Target: a peptidase A2 domain-containing protein from Cyanophyceae.

Target sequence: MTITRFPYKRIRGIDQPIIPIGLEMNDLWLPLEVYIDTGAEYTVIESRIAESVGFNYRQGKRIYLKVGNGSLITVYLNRLNLQLGKIRLLCRVGFSDQLNVNYNILGKVDIFEKFKVCFAQAERMITFEKIKESS

Starting nanobody (VHH), numbered sequentially along the chain: EVQLVESGGGLVQPGGSLRLSCAASGRIGNVFFYGWFRQAPGKGRELVASILPGFDTPYYPDSVEGRFTISRDNAKRMVYLQMNSLRAEDTAVYYCAAFMFLPPNHPKLYWGQGTQVTVSS

A model of the two together, with the target as the first chain:
């Protein structure tokens, strides 16, 4: 049974569900921080990250996502290898230049569907347990 | 403008040790990670260590885990890579990298110029 544990990131005295991941672009693995957002459909990464390594994210499927304030943002979906602890996953990863925060978002598709996720705020720990396929 | 400058590279025998240093200067924003990457001739850049501020656990790929240690000194604006039990396959140019948000700019990945490490008898 593979269980991956992450501590919460403490920001100004408050524990936030921000964890490190790896993302492979142009054969380069980059460590990134992502906010775990159970309300987000897709993982969405700031497009400047892709630009910094010369990854042409715009070749991916363009979609429009509604964000928390009701507005739409443009997102380009690319299938990329994502590393969560020691686990590597092929994931649909969105890129957008319309994220106006200093963190990226980890979403449901290709991620939360495959793990039991436990948020133990009082223990300052988040766990991901890979769900074994029954078939 | 951020500058990263590596030092400490050189020629070392197999089994030996080196300590790389990376001095960060200029305006430092909100840092997402500091990392060390290496590039052997004819190969792409490979992450060998990273540290994310606010997290206690550095990351290492299996190829170097147990042999390499990343650390940093915030007061001195330094990032270090201690490399032990060096092998011929560790021969590469080693790059310091920092990924940061520096308002009003968007997040950006900064690279040093690199320092050569050669492991040879």

All structures and mutation effects below were computed predictions, not measurements.

## Leu109 to Phe

The first mutant changed Leu109, a binder CDR3 residue resting against target Leu30, to Phe. The predicted effect on binding was strongly unfavorable, so the starting design remained the current lead. The mutant could not be placed reliably on the target, perhaps because the rigid ring needed more room than leucine.

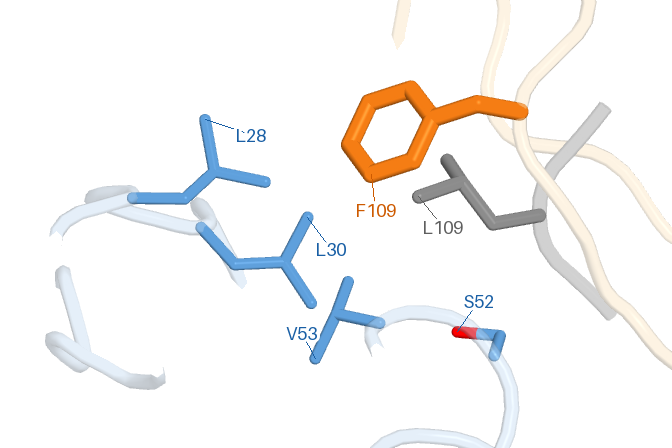
Leu109 to Phe, with the old side chain in gray, the new one in orange, and target Leu28, Leu30, Ser52 and Val53 in blue. The close-ups each come from a single predicted structure, whose polar contacts are dashed; the discussion ignores those that don't recur across predictions.

## Pro107 to Ile

Pro107 in the binder's CDR3 only grazed target Arg48. Mutating it to Ile was highly beneficial for predicted binding, and this mutant became the current lead. Ile107 packed against Arg48 and Ile49 on a target helix, probably covering more nonpolar surface than proline had. Binder Asn105 also gained a backbone hydrogen bond to Arg48, while binder His106 and Leu109 lost their packing against target Arg48 and Leu30, respectively.

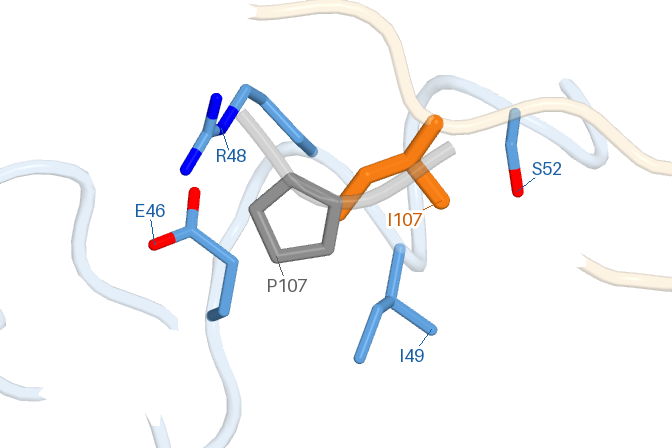
Pro107 to Ile, with target Glu46, Arg48, Ile49 and Ser52.

## Phe33 to Ala

Binder Phe33, in CDR1, lay against target Leu30 and Pro31. After Phe33 to Ala, the binder showed a large loss in computed affinity relative to the current lead. No dependable binding arrangement emerged, suggesting that a methyl group could not replace the ring over this hydrophobic patch.

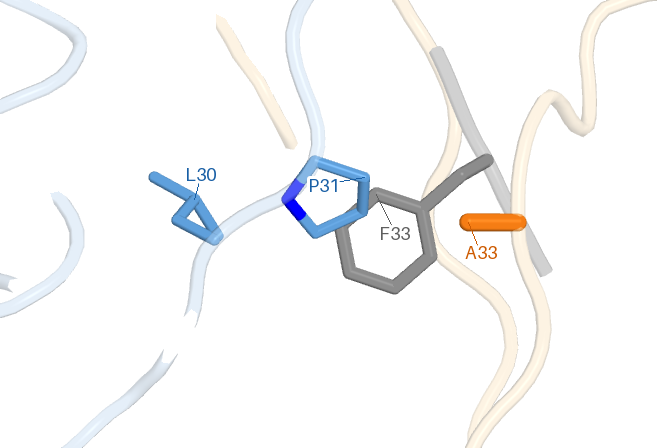
Phe33 to Ala, with target Leu30 and Pro31.

## Phe55 to Leu

In the binder's CDR2, Phe55 touched target Lys9, Ile18, Ile19, Pro20 and Glu33. Phe55 to Leu made essentially no change to predicted binding and was not kept. Leucine reached only Lys9 and Pro20, so partial hydrophobic coverage apparently sufficed.

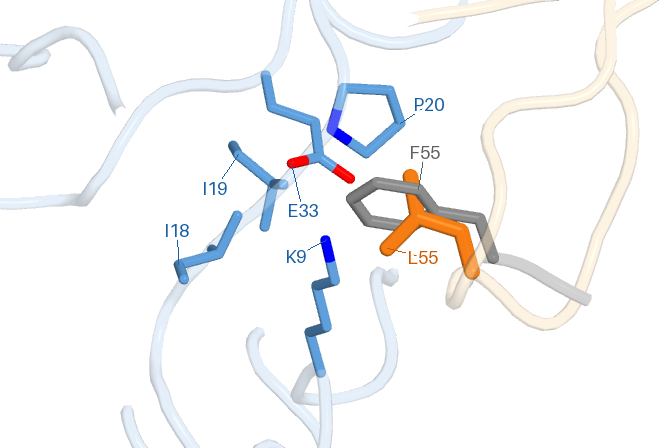
Phe55 to Leu, with target Lys9, Ile18, Ile19, Pro20 and Glu33.

## Leu52 to Phe

Binder Leu52, also in CDR2, sat against target Pro20. Leu52 to Phe was predicted to give a looser binder than the current lead. The ring kept Pro20 and added target Pro31, Leu32 and Glu33. Elsewhere, binder Asp62 met target Lys86, while binder Tyr59 lost its packing against target Gln83. The extra bulk may have shifted the neighboring interface at a cost that outweighed the new contacts.

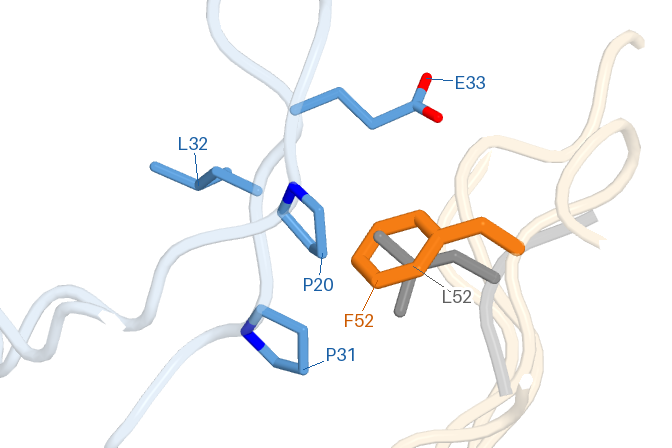
Leu52 to Phe, with target Pro20, Pro31, Leu32 and Glu33.

## Leu52 to Tyr

The same leucine, beside target Pro20, was next mutated to Tyr. The modelled binder held the target far less firmly than the current lead did. Its placement became uncertain, plausibly because tyrosine combined aromatic bulk with a hydroxyl that is costly to bury.

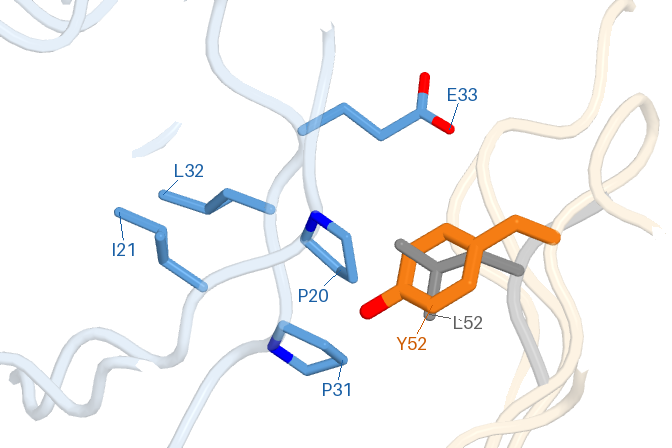
Leu52 to Tyr, with target Pro20, Ile21, Pro31, Leu32 and Glu33.

## Asn105 to Tyr

Asn105 in the binder's CDR3 made a backbone hydrogen bond to target Arg48. The computed effect of Asn105 to Tyr was negligible, and the current lead stood. The bond persisted, consistent with an interaction that depended little on the side chain.

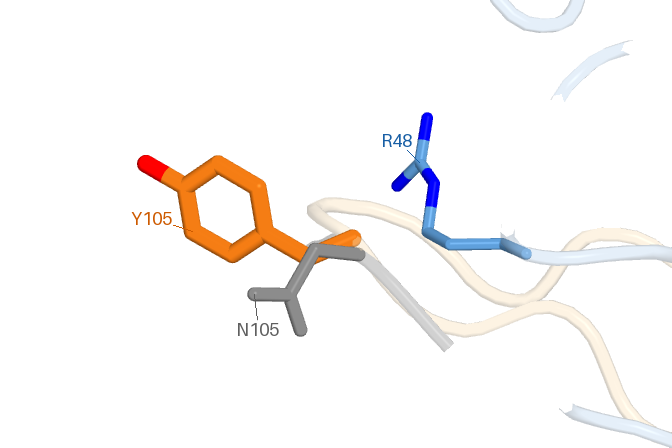
Asn105 to Tyr, with target Arg48.

## Tyr59 to Lys

Binder Tyr59, in CDR2, leaned on target Gln83 and hydrogen-bonded to it. Tyr59 to Lys was severely detrimental to predicted binding and was dropped. No trustworthy complex was obtained. Lysine probably could not reproduce the ring's interactions, and its charge may have been repelled by nearby target Lys86 and Arg88.

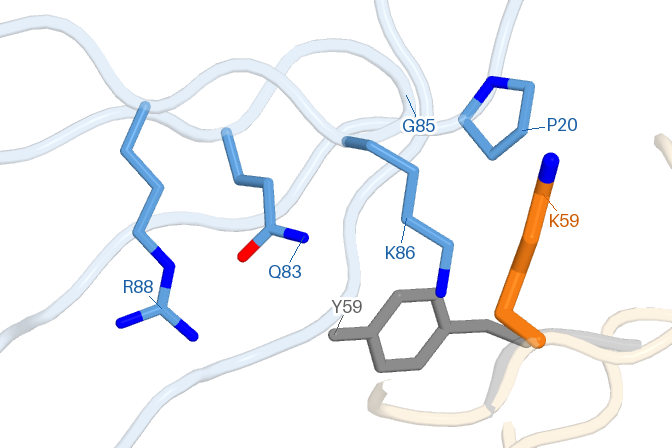
Tyr59 to Lys, overlaid on the earlier design's pose, with target Pro20, Gln83, Gly85, Lys86 and Arg88.

## Phe101 to Tyr

Phe101 in the binder's CDR3 just brushed target Arg48. After Phe101 to Tyr, expected affinity was roughly on par with the current lead, which was retained. Tyrosine made the same marginal contact, and its hydroxyl seemed to add nothing useful.

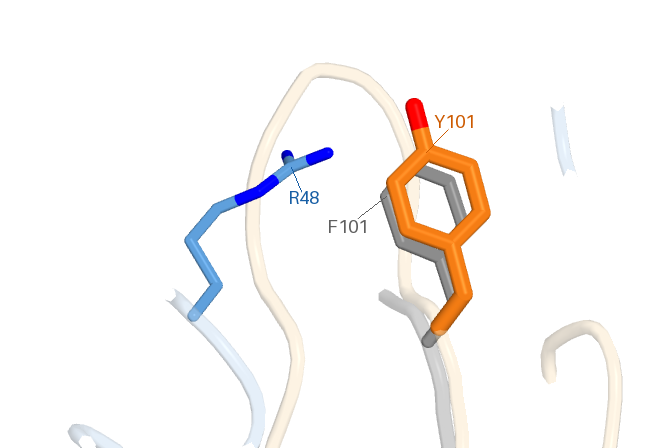
Phe101 to Tyr, with target Arg48.

## Phe99 to Ile

Binder Phe99, in CDR3, bridged target Leu30 and Ile49. Phe99 to Ile sharply decreased predicted binding and was discarded. The mutant had no well-defined position on the target. Since isoleucine is also hydrophobic, the likely problem was shape, possibly its branch next to the backbone.

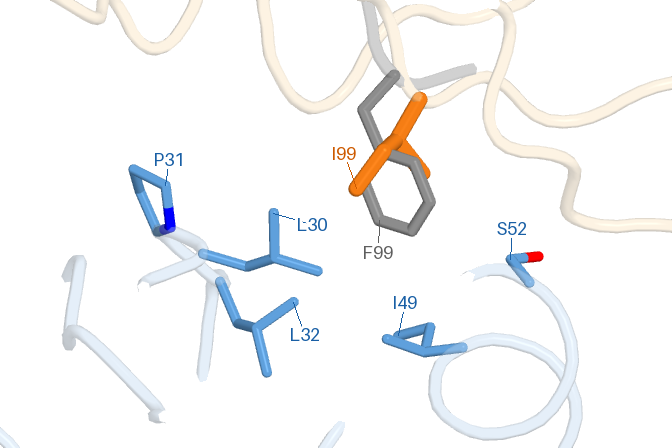
Phe99 to Ile, with target Leu30, Pro31, Leu32, Ile49 and Ser52.

## Phe55 to Met

Binder Phe55, spanning target Lys9, Ile18, Ile19, Pro20 and Glu33, was mutated to Met. The binder was predicted to be neither appreciably tighter nor looser, so the current lead stayed. Methionine kept all those contacts, its flexible nonpolar chain apparently standing in for the ring.

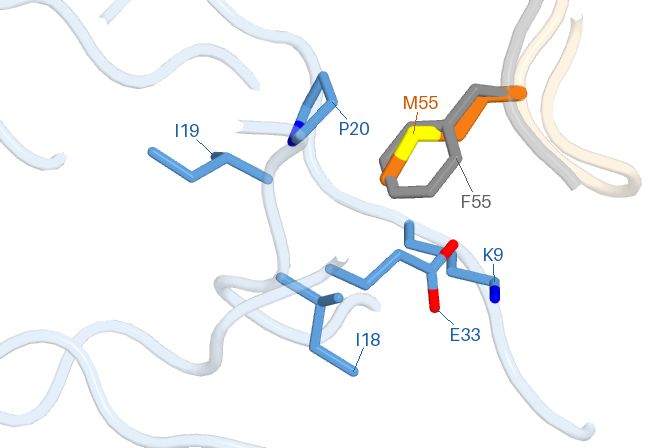
Phe55 to Met, with target Lys9, Ile18, Ile19, Pro20 and Glu33.

## Ile107 to Leu

Binder Ile107 rested on target Arg48 and Ile49. With Ile107 to Leu, the modelled binder held the target much less firmly than the current lead did. Leucine kept Arg48 but lost Ile49, while binder Leu109 regained target Leu30. Proline had also missed Ile49, suggesting that reaching this residue was what set isoleucine apart.

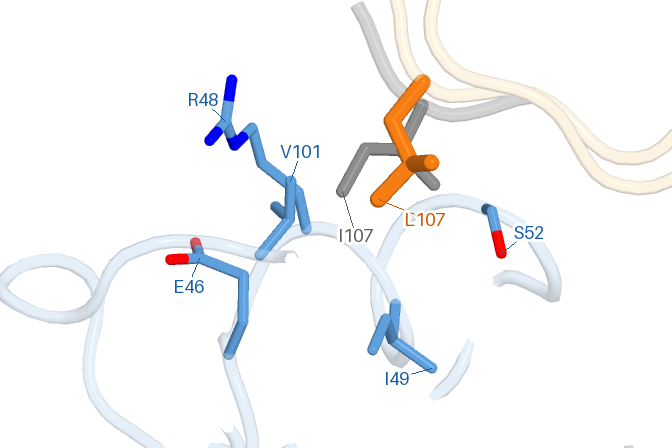
Ile107 to Leu, with target Glu46, Arg48, Ile49, Ser52 and Val101.

## Phe99 to Leu

Binder Phe99, in contact with target Leu30 and Ile49, was this time mutated to Leu. The predicted effect was favorable, and the mutant, still carrying Ile107, became the current lead. Leu99 kept Ile49 and gave up Leu30, while binder Leu52 gained target Glu33. A smaller side chain may have let the surfaces settle together, provided that it was unbranched at the beta carbon, unlike isoleucine.

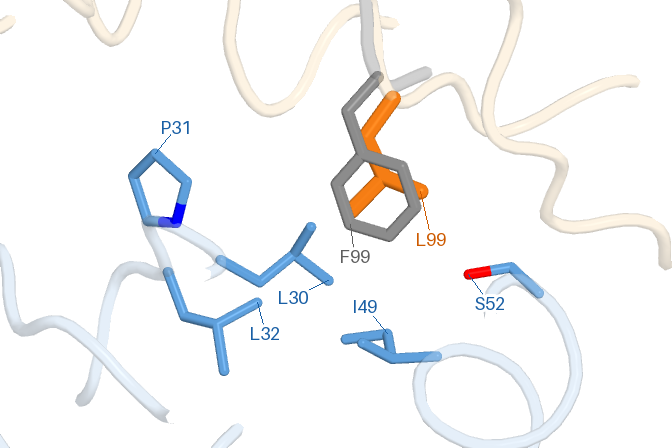
Phe99 to Leu, with target Leu30, Pro31, Leu32, Ile49 and Ser52.

## Pro58 to Ser

Pro58 in the binder's CDR2 had no consistent contact with the target. Pro58 to Ser was detrimental to computed binding and was not kept. Serine made no lasting contact either, but binder Leu52 lost its packing against target Pro20. Proline's rigidity may have helped hold the loop in position.

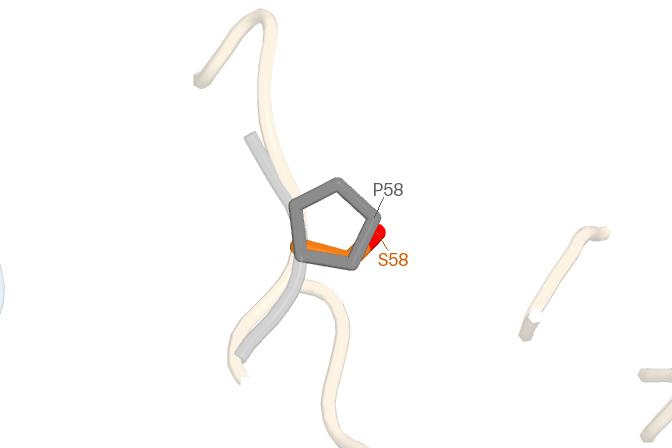
Pro58 to Ser, with no target residue near enough to be drawn.

## Asn105 to Gly

Binder Asn105 still formed its backbone hydrogen bond to target Arg48. After Asn105 to Gly, predicted affinity about matched that of the current lead, which stayed in place. Glycine preserved the bond, again implying that the side chain mattered little.

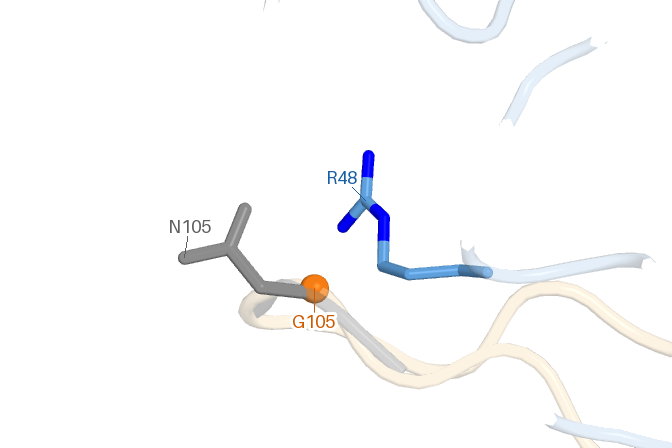
Asn105 to Gly, with target Arg48.

## His106 to Tyr

His106 in the binder's CDR3 made only glancing contact with target Arg48. His106 to Tyr produced no clear change in computed binding and was not adopted. Tyrosine remained just as peripheral, which probably explained the tolerance.

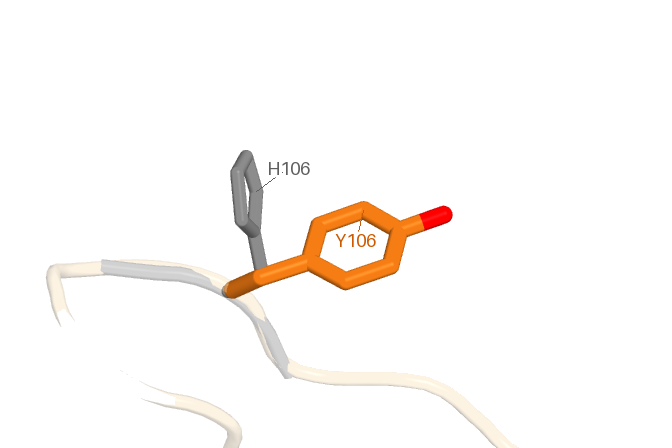
His106 to Tyr, with no target residue close enough to appear.

## Phe55 to Lys

Binder Phe55, covering target Lys9, Ile18, Ile19, Pro20 and Glu33, was mutated to Lys. The prediction was a much looser binder than the current lead. Lysine lost that whole patch and merely skimmed target Tyr8. As Leu and Met had been tolerated, the likely cause was a positive charge placed against nonpolar residues and near target Lys9.

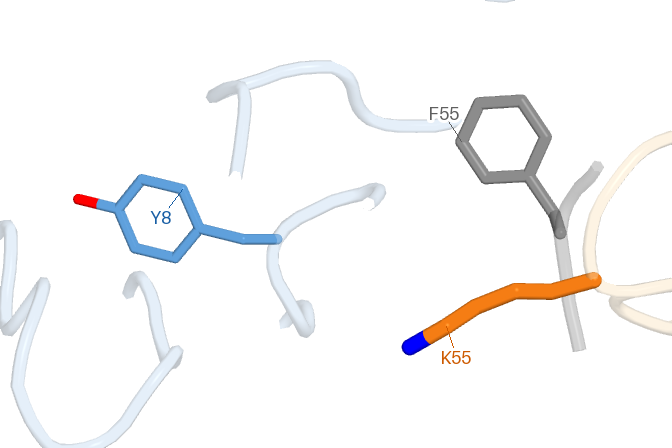
Phe55 to Lys, with the old binder overlaid on the new pose and target Tyr8 shown.

## Final design

The best design combined Pro107 to Ile with Phe99 to Leu. It was predicted to bind far better than the starting nanobody, and its interface was modelled with confidence.

Final sequence: EVQLVESGGGLVQPGGSLRLSCAASGRIGNVFFYGWFRQAPGKGRELVASILPGFDTPYYPDSVEGRFTISRDNAKRMVYLQMNSLRAEDTAVYYCAALMFLPPNHIKLYWGQGTQVTVSS

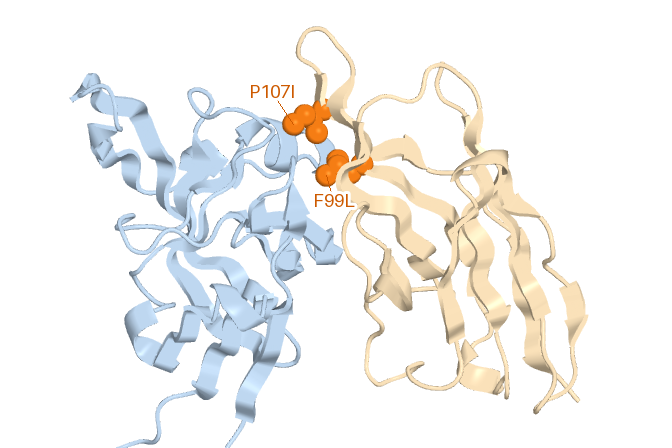
The final complex, with the target in pale blue, the binder in pale orange, and binder Leu99 and Ile107 as orange spheres.

## What this target wants

The predictions favored hydrophobic side chains of specific shape. In CDR3, binder Leu99 and Ile107 both met target Ile49, with Ile107 also reaching target Arg48 and Val101. The two isomers were not interchangeable at either position. Against the target's strands, the preferred binder residues were Phe33 over Leu30 and Pro31, Leu52 beside Pro20, Tyr59 bonded to Gln83, and a nonpolar Phe, Leu or Met at position 55.

The binder's framework supplied further contacts that were never varied. Phe37 and Trp111 lay against target Leu28, and Leu47 against target Pro31. Target Lys86 formed salt bridges with binder Asp62 and Glu65 and a backbone hydrogen bond with binder Tyr60.

Binder positions 101, 105 and 106 tolerated the mutations tried, without benefit. The predictions favored keeping Pro58 and avoiding aromatic rings at 52 and 109, lysine at 55 and 59, and truncation of Phe33.